The target was protein-glutamine gamma-glutamyltransferase from Bacillaceae.

Target sequence: MIQVKSSIVDNQFFSHSPLSKEQTMIFQTLLKERKKYTYKNEQQLLFELKLREQILHTAIRLAKSKARFTIFRFSRCNEQFWSRNHLGGFELKKNVTPADGINDIFENSQLYAFECATAIVIIFYKAVLDTIDRQTFNQLFANLLLYDWHYDEDLGVQTKTGNDYIPGDCLYFKNPDVDPEMPQWQGENTIYLGGDLYYGHGIGIKTKDEIISALNKRRKKAAKKSAYLLEQTTRVDFKYLSRFANSEQRIALPFDPSHLFIGKIGSSTFLNL

Starting binder sequence: SREFRRLLRRMLRRAQRNPSAFGSFFQLLLEYMDEIDDPDDARQVIRFLERHADSPTARYLLAPARAQLARLR

Folding the sequences together gives this model.
């Protein structure tokens, strides 16, 4: 169920502003959900549809790429853009913009190998890069580190209990009887593509049952518990990120200098752990 | 190292809140247990592993974690 300002939205809400095929699927999924998704205005809703669409496109592009799955010890990056630290993380080189670093992962994907959480974070960065202004992206996400669930605070990644799965969500398959010597198969972080399709880095684009089958092949001897889809969602902060959109709102509303100031304070405070 | 301590503490905090972070955290411990250089960090890792001992991987990592703590005392 969707609420924009104070009104409940129906399937005719975008009848005068055609959506893409993927945006339509995302919109219909939000409409059918029992949970109420509340938006300040149409532009905020449209931004979520657009960013979720870019998450889907990016996941599919990564799936078709030559980027490989590996554990931290054997990670690889293009040393022209990234420095690999001793823990297997990728630190952006000082002469490289965040946008160029992220784009290189998709342009020269054969030079990269990383684990599944890093793959999800890369997808989120690339989707945001393709949704907002490039200069704004570079200001928000200075000094990138790609390692596991390490991310810039301006992504606003949040995980919640629930089964309101929307395309572009990161969903987790849990493997409770995993082989303890292969902890990379403890579970699979996936991008939900809609319908019965999920992207998992290392597994590919698969159905729910295919992902469960793949994880079940990585169980301990005499395993009794099957892998399963956890009732949990991980999302970027679509509402926060919408503040940096190049939207139709610029045409209809006066420029807000406070919005520009927000775009200039994209420093990473998560580095103060 | 300083960088490792920051990473370990962040990944532990995420694993405490979110089961989707368990695999990455357990992988970090499997690969880098011997880089834990603060006894308080080692104790927090052990406590986390004990809390999640229903996981085969958490049980497998307990002995190495306790050995690492012993080396730091």
């Amino acid at each position: 169920m969707i609420q924009v300002k104070s009104s409940i939205v129906d399937n005719q809400f975008f009848s005068h502003s055609p959506l893409s095929k993927e945006q339509t699927m995302i919109f219909q999924t939000l409409l059918k959900e029992r949970k109420k998704y509340t938006y300040k205005n149409e532009q905020q809703l449209l931004f979520e549809l657009k960013l979720r669409e870019q998450i889907l496109h990016t996941a599919i592009r990564l799936a078709k790429s030559k980027a490989r799955f590996t554990i931290f010890r054997f990670s690889r990056c293009n040393e022209q853009f990234w420095s690999r630290n001793h823990l297997g993380g990728f630190e952006l080189k000082k002469n490289v913009t965040p946008a160029d670093g992220i784009n290189d992962i998709f342009e020269n994907s054969q030079l990269y190998a990383f684990e599944c959480a890093t793959a999800i974070v890369i997808i989120f960065y690339k989707a945001v890069l393709d949704t907002i202004d490039r200069q704004t992206f570079n200001q928000l996400f200075a000094n990138l580190l790609l390692y596991d669930w390490h991310y810039d605070e301006d992504l606003g990644v949040q995980t919640k209990t629930g089964n309101d799965y929307i395309p572009g969500d990161c969903l987790y398959f849990k493997n409770p009887d995993v082989d303890p010597e292969m902890p990379q198969w403890q579970g699979e972080n996936t991008i939900y593509l809609g319908g019965d399709l999920y992207y998992g880095h290392g597994i590919g684009i698969k159905t729910k049952d295919e992902i469960i089958s793949a994880l079940n092949k990585r169980r301990k001897k005499a395993a009794k518990k099957s892998a399963y889809l956890l009732e949990q969602t991980t999302r970027v902060d679509f509402k926060y990120l919408s503040r940096f959109a190049n939207s139709e709102q610029r045409i209809a509303l006066p420029f807000d200098p406070s919005h520009l100031f927000i775009g200039k304070i994209g420093s990473s405070t998560f580095l103060n752990l | 190292s300083r960088e490792f301590r920051r990473l370990l503490r962040r990944m532990l905090r995420r694993a405490q809140r979110n089961p989707s972070a368990f695999g990455s955290f357990f992988q970090l411990l499997l690969e880098y247990m011997d880089e834990i250089d603060d006894p308080d960090d080692a104790r927090q890792v052990i406590r986390f592993l004990e809390r999640h001992a229903d996981s085969p991987t958490a049980r497998y990592l307990l002995a190495p974690a306790r050995a690492q703590l012993a080396r730091l005392r």

All structures and changes in binding described here were computed, and none was confirmed by measurement.

The first mutant, S20I, was predicted to hold the target neither tighter nor looser than the starting design, which remained the incumbent. In the binder's second helix, S20 had packed on target Y172 and hydrogen-bonded to Q232. Isoleucine traded that bond for packing on target W149, apparently an even exchange.

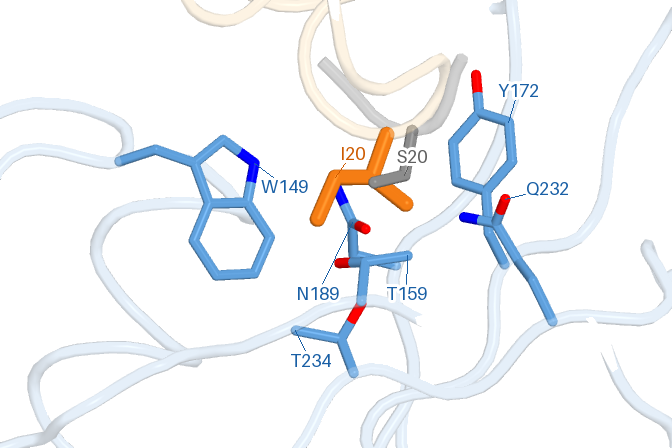
S20I, with the old side chain gray, the new one orange, and target residues including W149, Y172 and Q232 blue. Dashes in these pictures mark polar contacts in a single prediction; only those that persist from model to model count as bonds in the text.

The F22W mutant was predicted to be better able to bind, and became the incumbent. In the same helix, phenylalanine had only grazed target Q186, whereas the larger tryptophan ring lay against it. That added surface probably outweighed the loss of binder N18's packing on target T159.

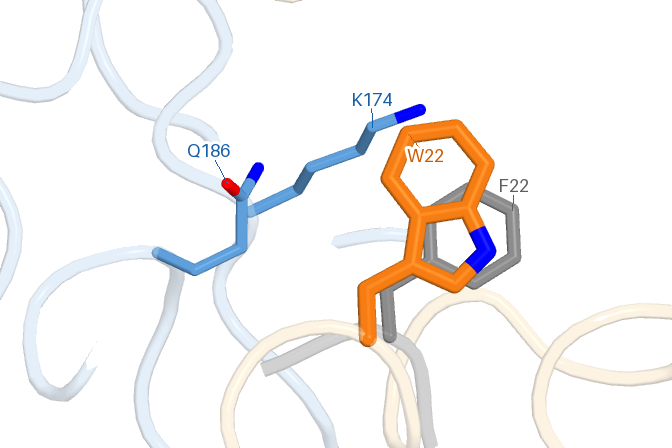
F22W with target K174 and Q186.

The thing to know about S20N is that it greatly strengthened the modelled interaction, and it was carried forward. Asparagine kept serine's packing on target Y172, added packing on W149, hydrogen-bonded to T234, and made backbone hydrogen bonds with W149 and N189. Its amide seemed to suit this mix of aromatic and polar neighbors, although contacts also shifted elsewhere: binder E31, for example, exchanged backbone bonds with target R73 for a salt bridge.

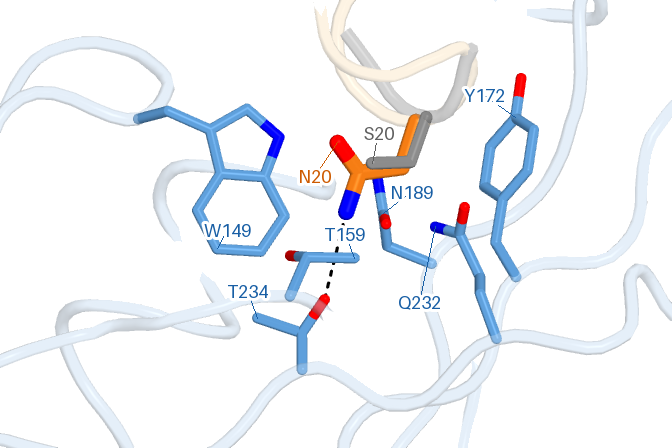
S20N with target W149, Y172, N189 and T234.

For P19M+F26Y, predicted binding was lower than the incumbent's, and both mutations were dropped. In the second helix, methionine added packing on target Y172 and K174, while tyrosine repeated phenylalanine's contacts with P183 and Q186. However, binder W22 lost its packing and E31 its salt bridge. Losing proline's rigidity may have hurt, but neither mutation was tested alone.

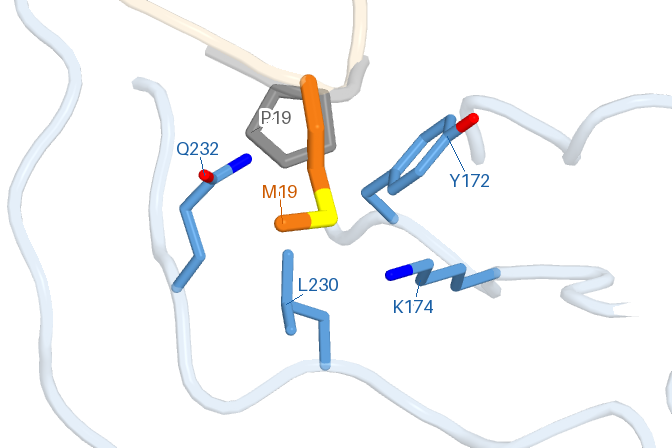
P19M with target Y172, K174 and L230.

R14Q, in the binder's first helix, left predicted binding much as it was, and the incumbent stayed. Arginine had packed on target W149 and hydrogen-bonded to its backbone, while the shorter glutamine only brushed D148 and W149. The arginine's contacts therefore seemed dispensable.

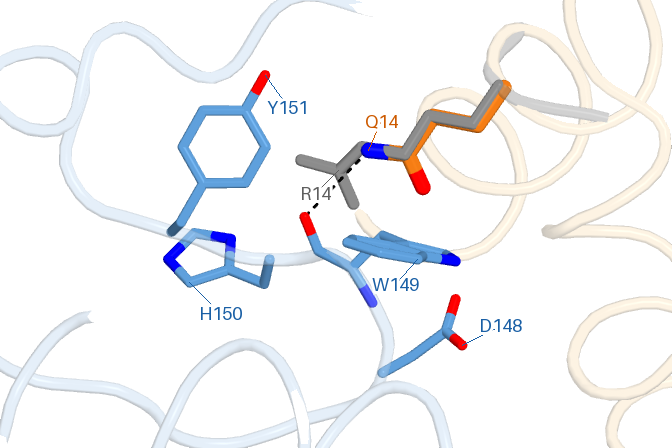
R14Q with target D148, W149, H150 and Y151.

The next change was S55D, and its predicted effect was a tighter hold, making it the incumbent. In the loop before the binder's fourth helix, serine had scarcely reached target Q186. Aspartate hydrogen-bonded to it, plausibly because a carboxylate is a good acceptor for a glutamine amide.

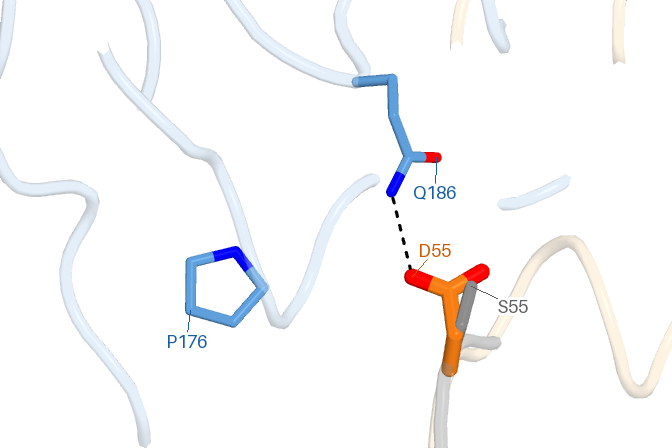
S55D with target P176 and Q186.

The E31H mutant was expected to bind about as well as the incumbent, and was not kept. Histidine, in the second helix, preserved the packing on target R73 but lost the salt bridge, suggesting that the charge pair contributed little.

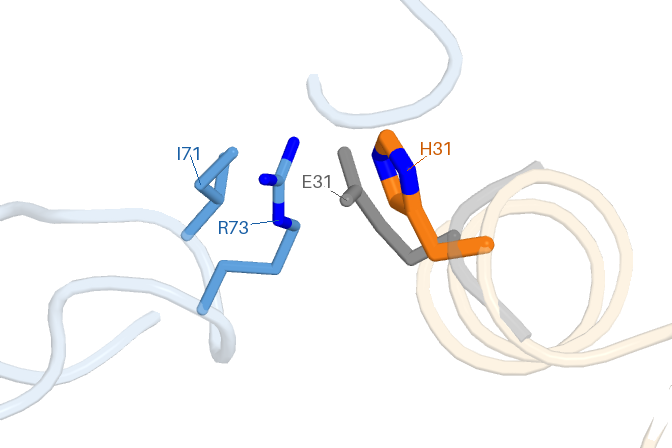
E31H with target I71 and R73.

T57V, in the fourth helix, left the modelled interaction essentially alone and was set aside. Threonine had packed on target P180, and the similarly shaped valine touched both P180 and P183. The extra nonpolar contact brought no evident benefit.

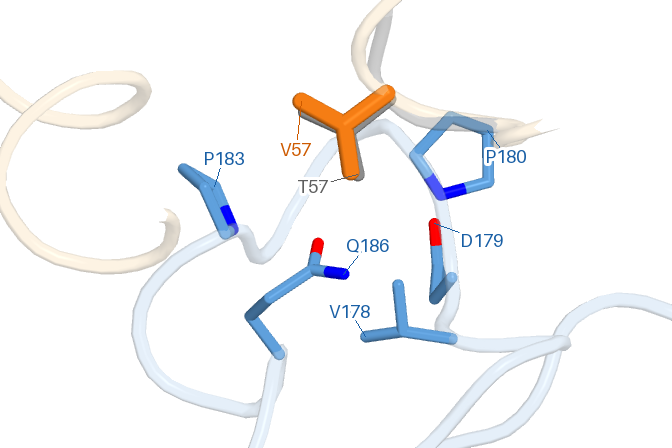
T57V with target P180, P183 and Q186.

For D55Y, predicted binding was far lower, so aspartate stayed. Tyrosine gave up the hydrogen bond to target Q186, instead bonding to K174 and packing on K174 and P176, while binder Q27 lost contact with target Q184. The new contacts apparently could not replace a compact, charged partner for Q186.

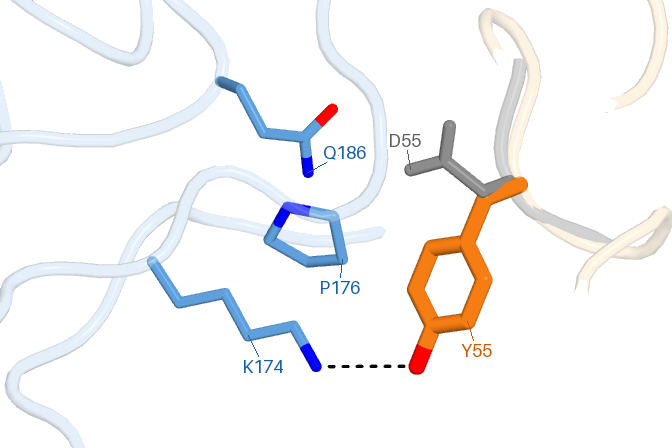
D55Y with target K174, P176 and Q186.

G23N, in the second helix, weakened predicted binding and was discarded. Glycine had made only glancing contact with target P183 and Q186. Asparagine packed on Q184 and Q186 and hydrogen-bonded to the G187 backbone. These gains did not explain the result, though the site may have little room for a side chain.

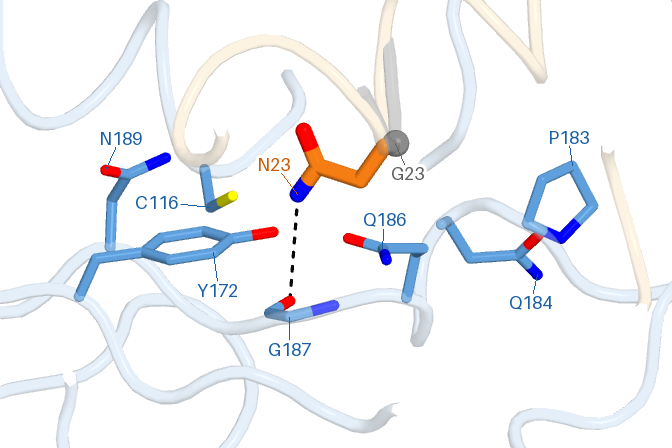
G23N with target P183, Q184, Q186 and G187.

The change L7E+R14Q gave a tighter predicted hold, and both first-helix mutations joined the incumbent. Glutamate retained leucine's packing on target L87 and Y147, and glutamine this time retained arginine's contacts with W149. Nearby, binder R10 exchanged its hydrogen bond to target H150 for packing there and a salt bridge with D148, and binder N18 regained target T159. R14Q had been neutral earlier, which hinted at a role for L7E, but that mutation was never isolated.

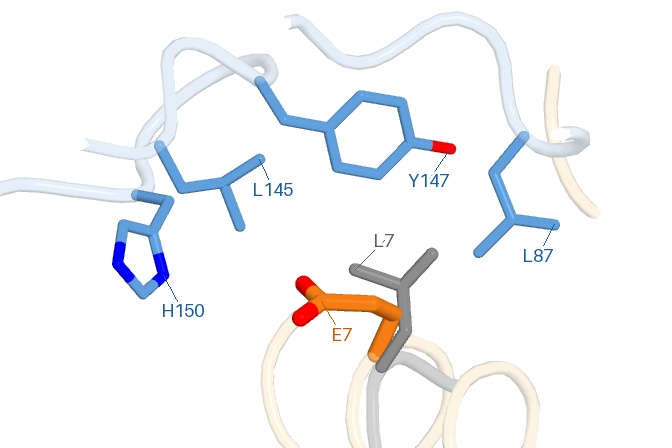
L7E with target L87, Y147 and H150.

The E7H+Q27I mutant was predicted to be about as able to bind as the incumbent, and was not adopted. Histidine kept the packing on target L87 and Y147. Isoleucine, in the second helix, kept glutamine's packing on target I71, F72, P183 and Q184 but lost the bond to the F72 backbone. Unless the mutations offset each other, neither that bond nor the charge of binder E7 was essential.

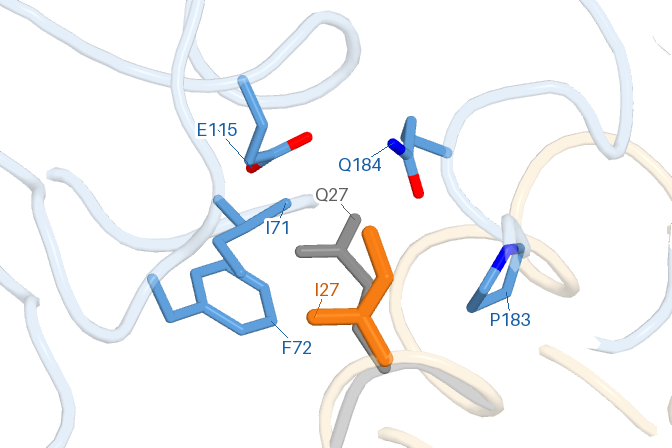
Q27I with target I71, F72, P183 and Q184.

A21S made little difference to the modelled interaction, and alanine stayed. Both residues sat in the second helix at the fringe of target W149, where the added hydroxyl found no partner on the target.

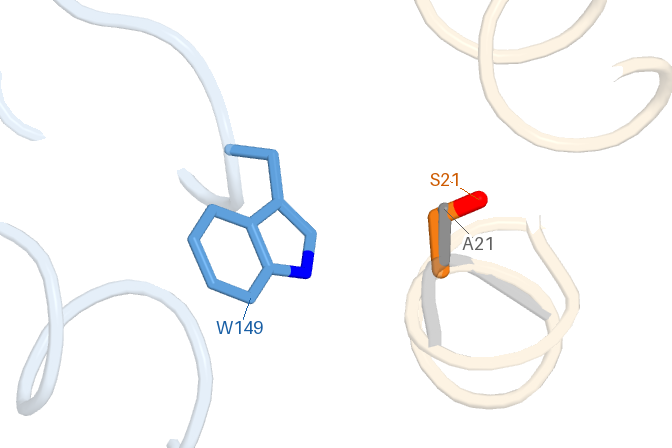
A21S with target W149.

For D55N+T57V, predicted binding was far lower, and the incumbent stood. Asparagine still hydrogen-bonded to target Q186, but valine, while adding contact with P183, lost the bond that T57 now made to Q186. Binder F26, Q27 and Y60 also lost contacts. Since T57V alone had been neutral earlier, removing the charge at binder position 55, or disturbing both partners of Q186 together, may have been responsible.

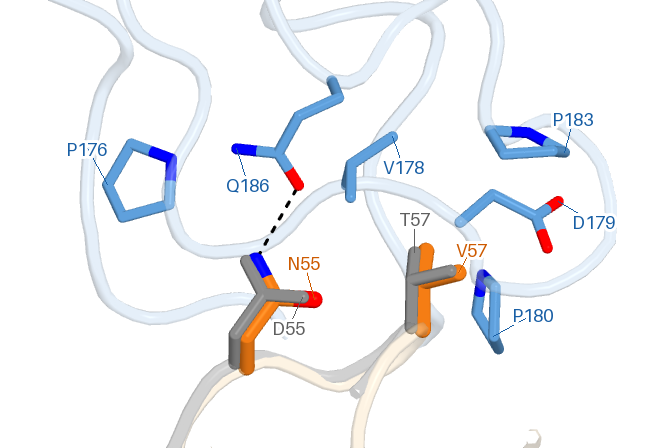
D55N+T57V with target P180, P183 and Q186.

R10L+Q27Y, spanning the first two helices, greatly weakened predicted binding and was dropped. Leucine lost the salt bridge with target D148 and hardly reached H150. Tyrosine kept target I71 and F72 but lost P183, Q184 and the backbone hydrogen bond, and binder M11 also parted from F72. Either the missing charge or the bulky ring could have caused the decline.

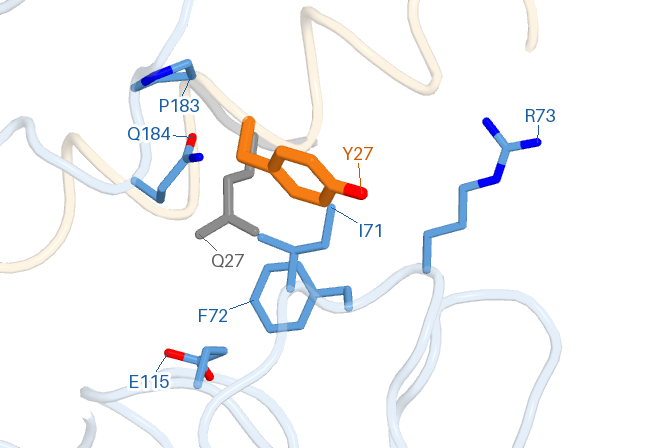
Q27Y with target I71, F72, P183 and Q184.

The change N20M left the predicted hold about the same, so asparagine was retained. Methionine packed on target W149, Y172 and T234 without any of asparagine's hydrogen bonds. Packing could apparently stand in for them. Both residues reached T234, which serine and isoleucine had not, so reach may have mattered more than polarity.

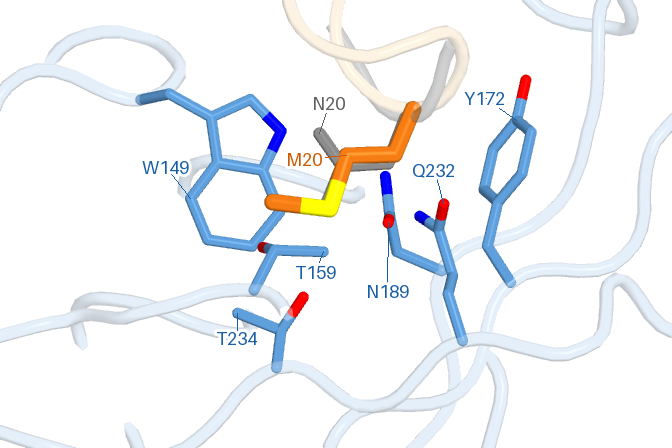
N20M with target W149, Y172 and T234.

The best design overall carried L7E+R14Q+S20N+F22W+S55D and was predicted, with a confidently modelled interface, to bind far better than the start.

Final binder sequence: SREFRRELRRMLRQAQRNPNAWGSFFQLLLEYMDEIDDPDDARQVIRFLERHADDPTARYLLAPARAQLARLR

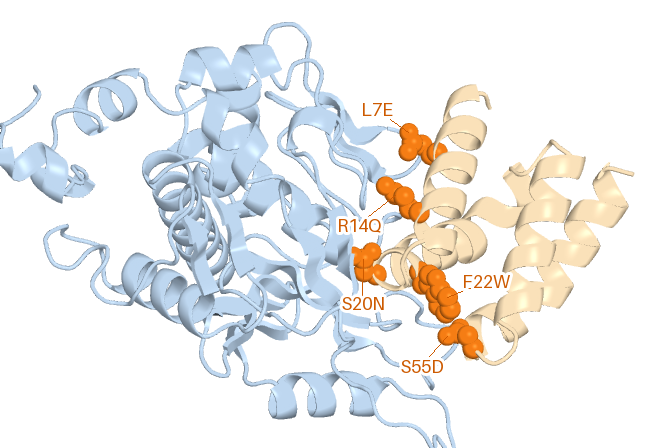
The final complex, with the target pale blue, the binder pale orange, and side chains that differ from the start as orange spheres.

The predictions favored a binder that engaged two target sites closely. At W149, Y172 and T234, they favored asparagine or methionine at binder position 20. Around target Q186, they favored tryptophan at binder position 22, glycine at 23 and aspartate at 55, with threonine best left at 57.

In support, the favored design paired binder R10 with target D148, and used Q27, for which isoleucine seemed an acceptable substitute, to span target I71, F72, P183 and Q184. Binder positions 14, 21 and 31 tolerated the alternatives tried, and position 7 kept its packing on target L87 and Y147 with leucine, glutamate or histidine. The predictions argued against tyrosine at binder position 55, asparagine at 23, and the pairs P19M+F26Y, D55N+T57V and R10L+Q27Y. Added contacts alone were an unreliable guide to better predicted binding.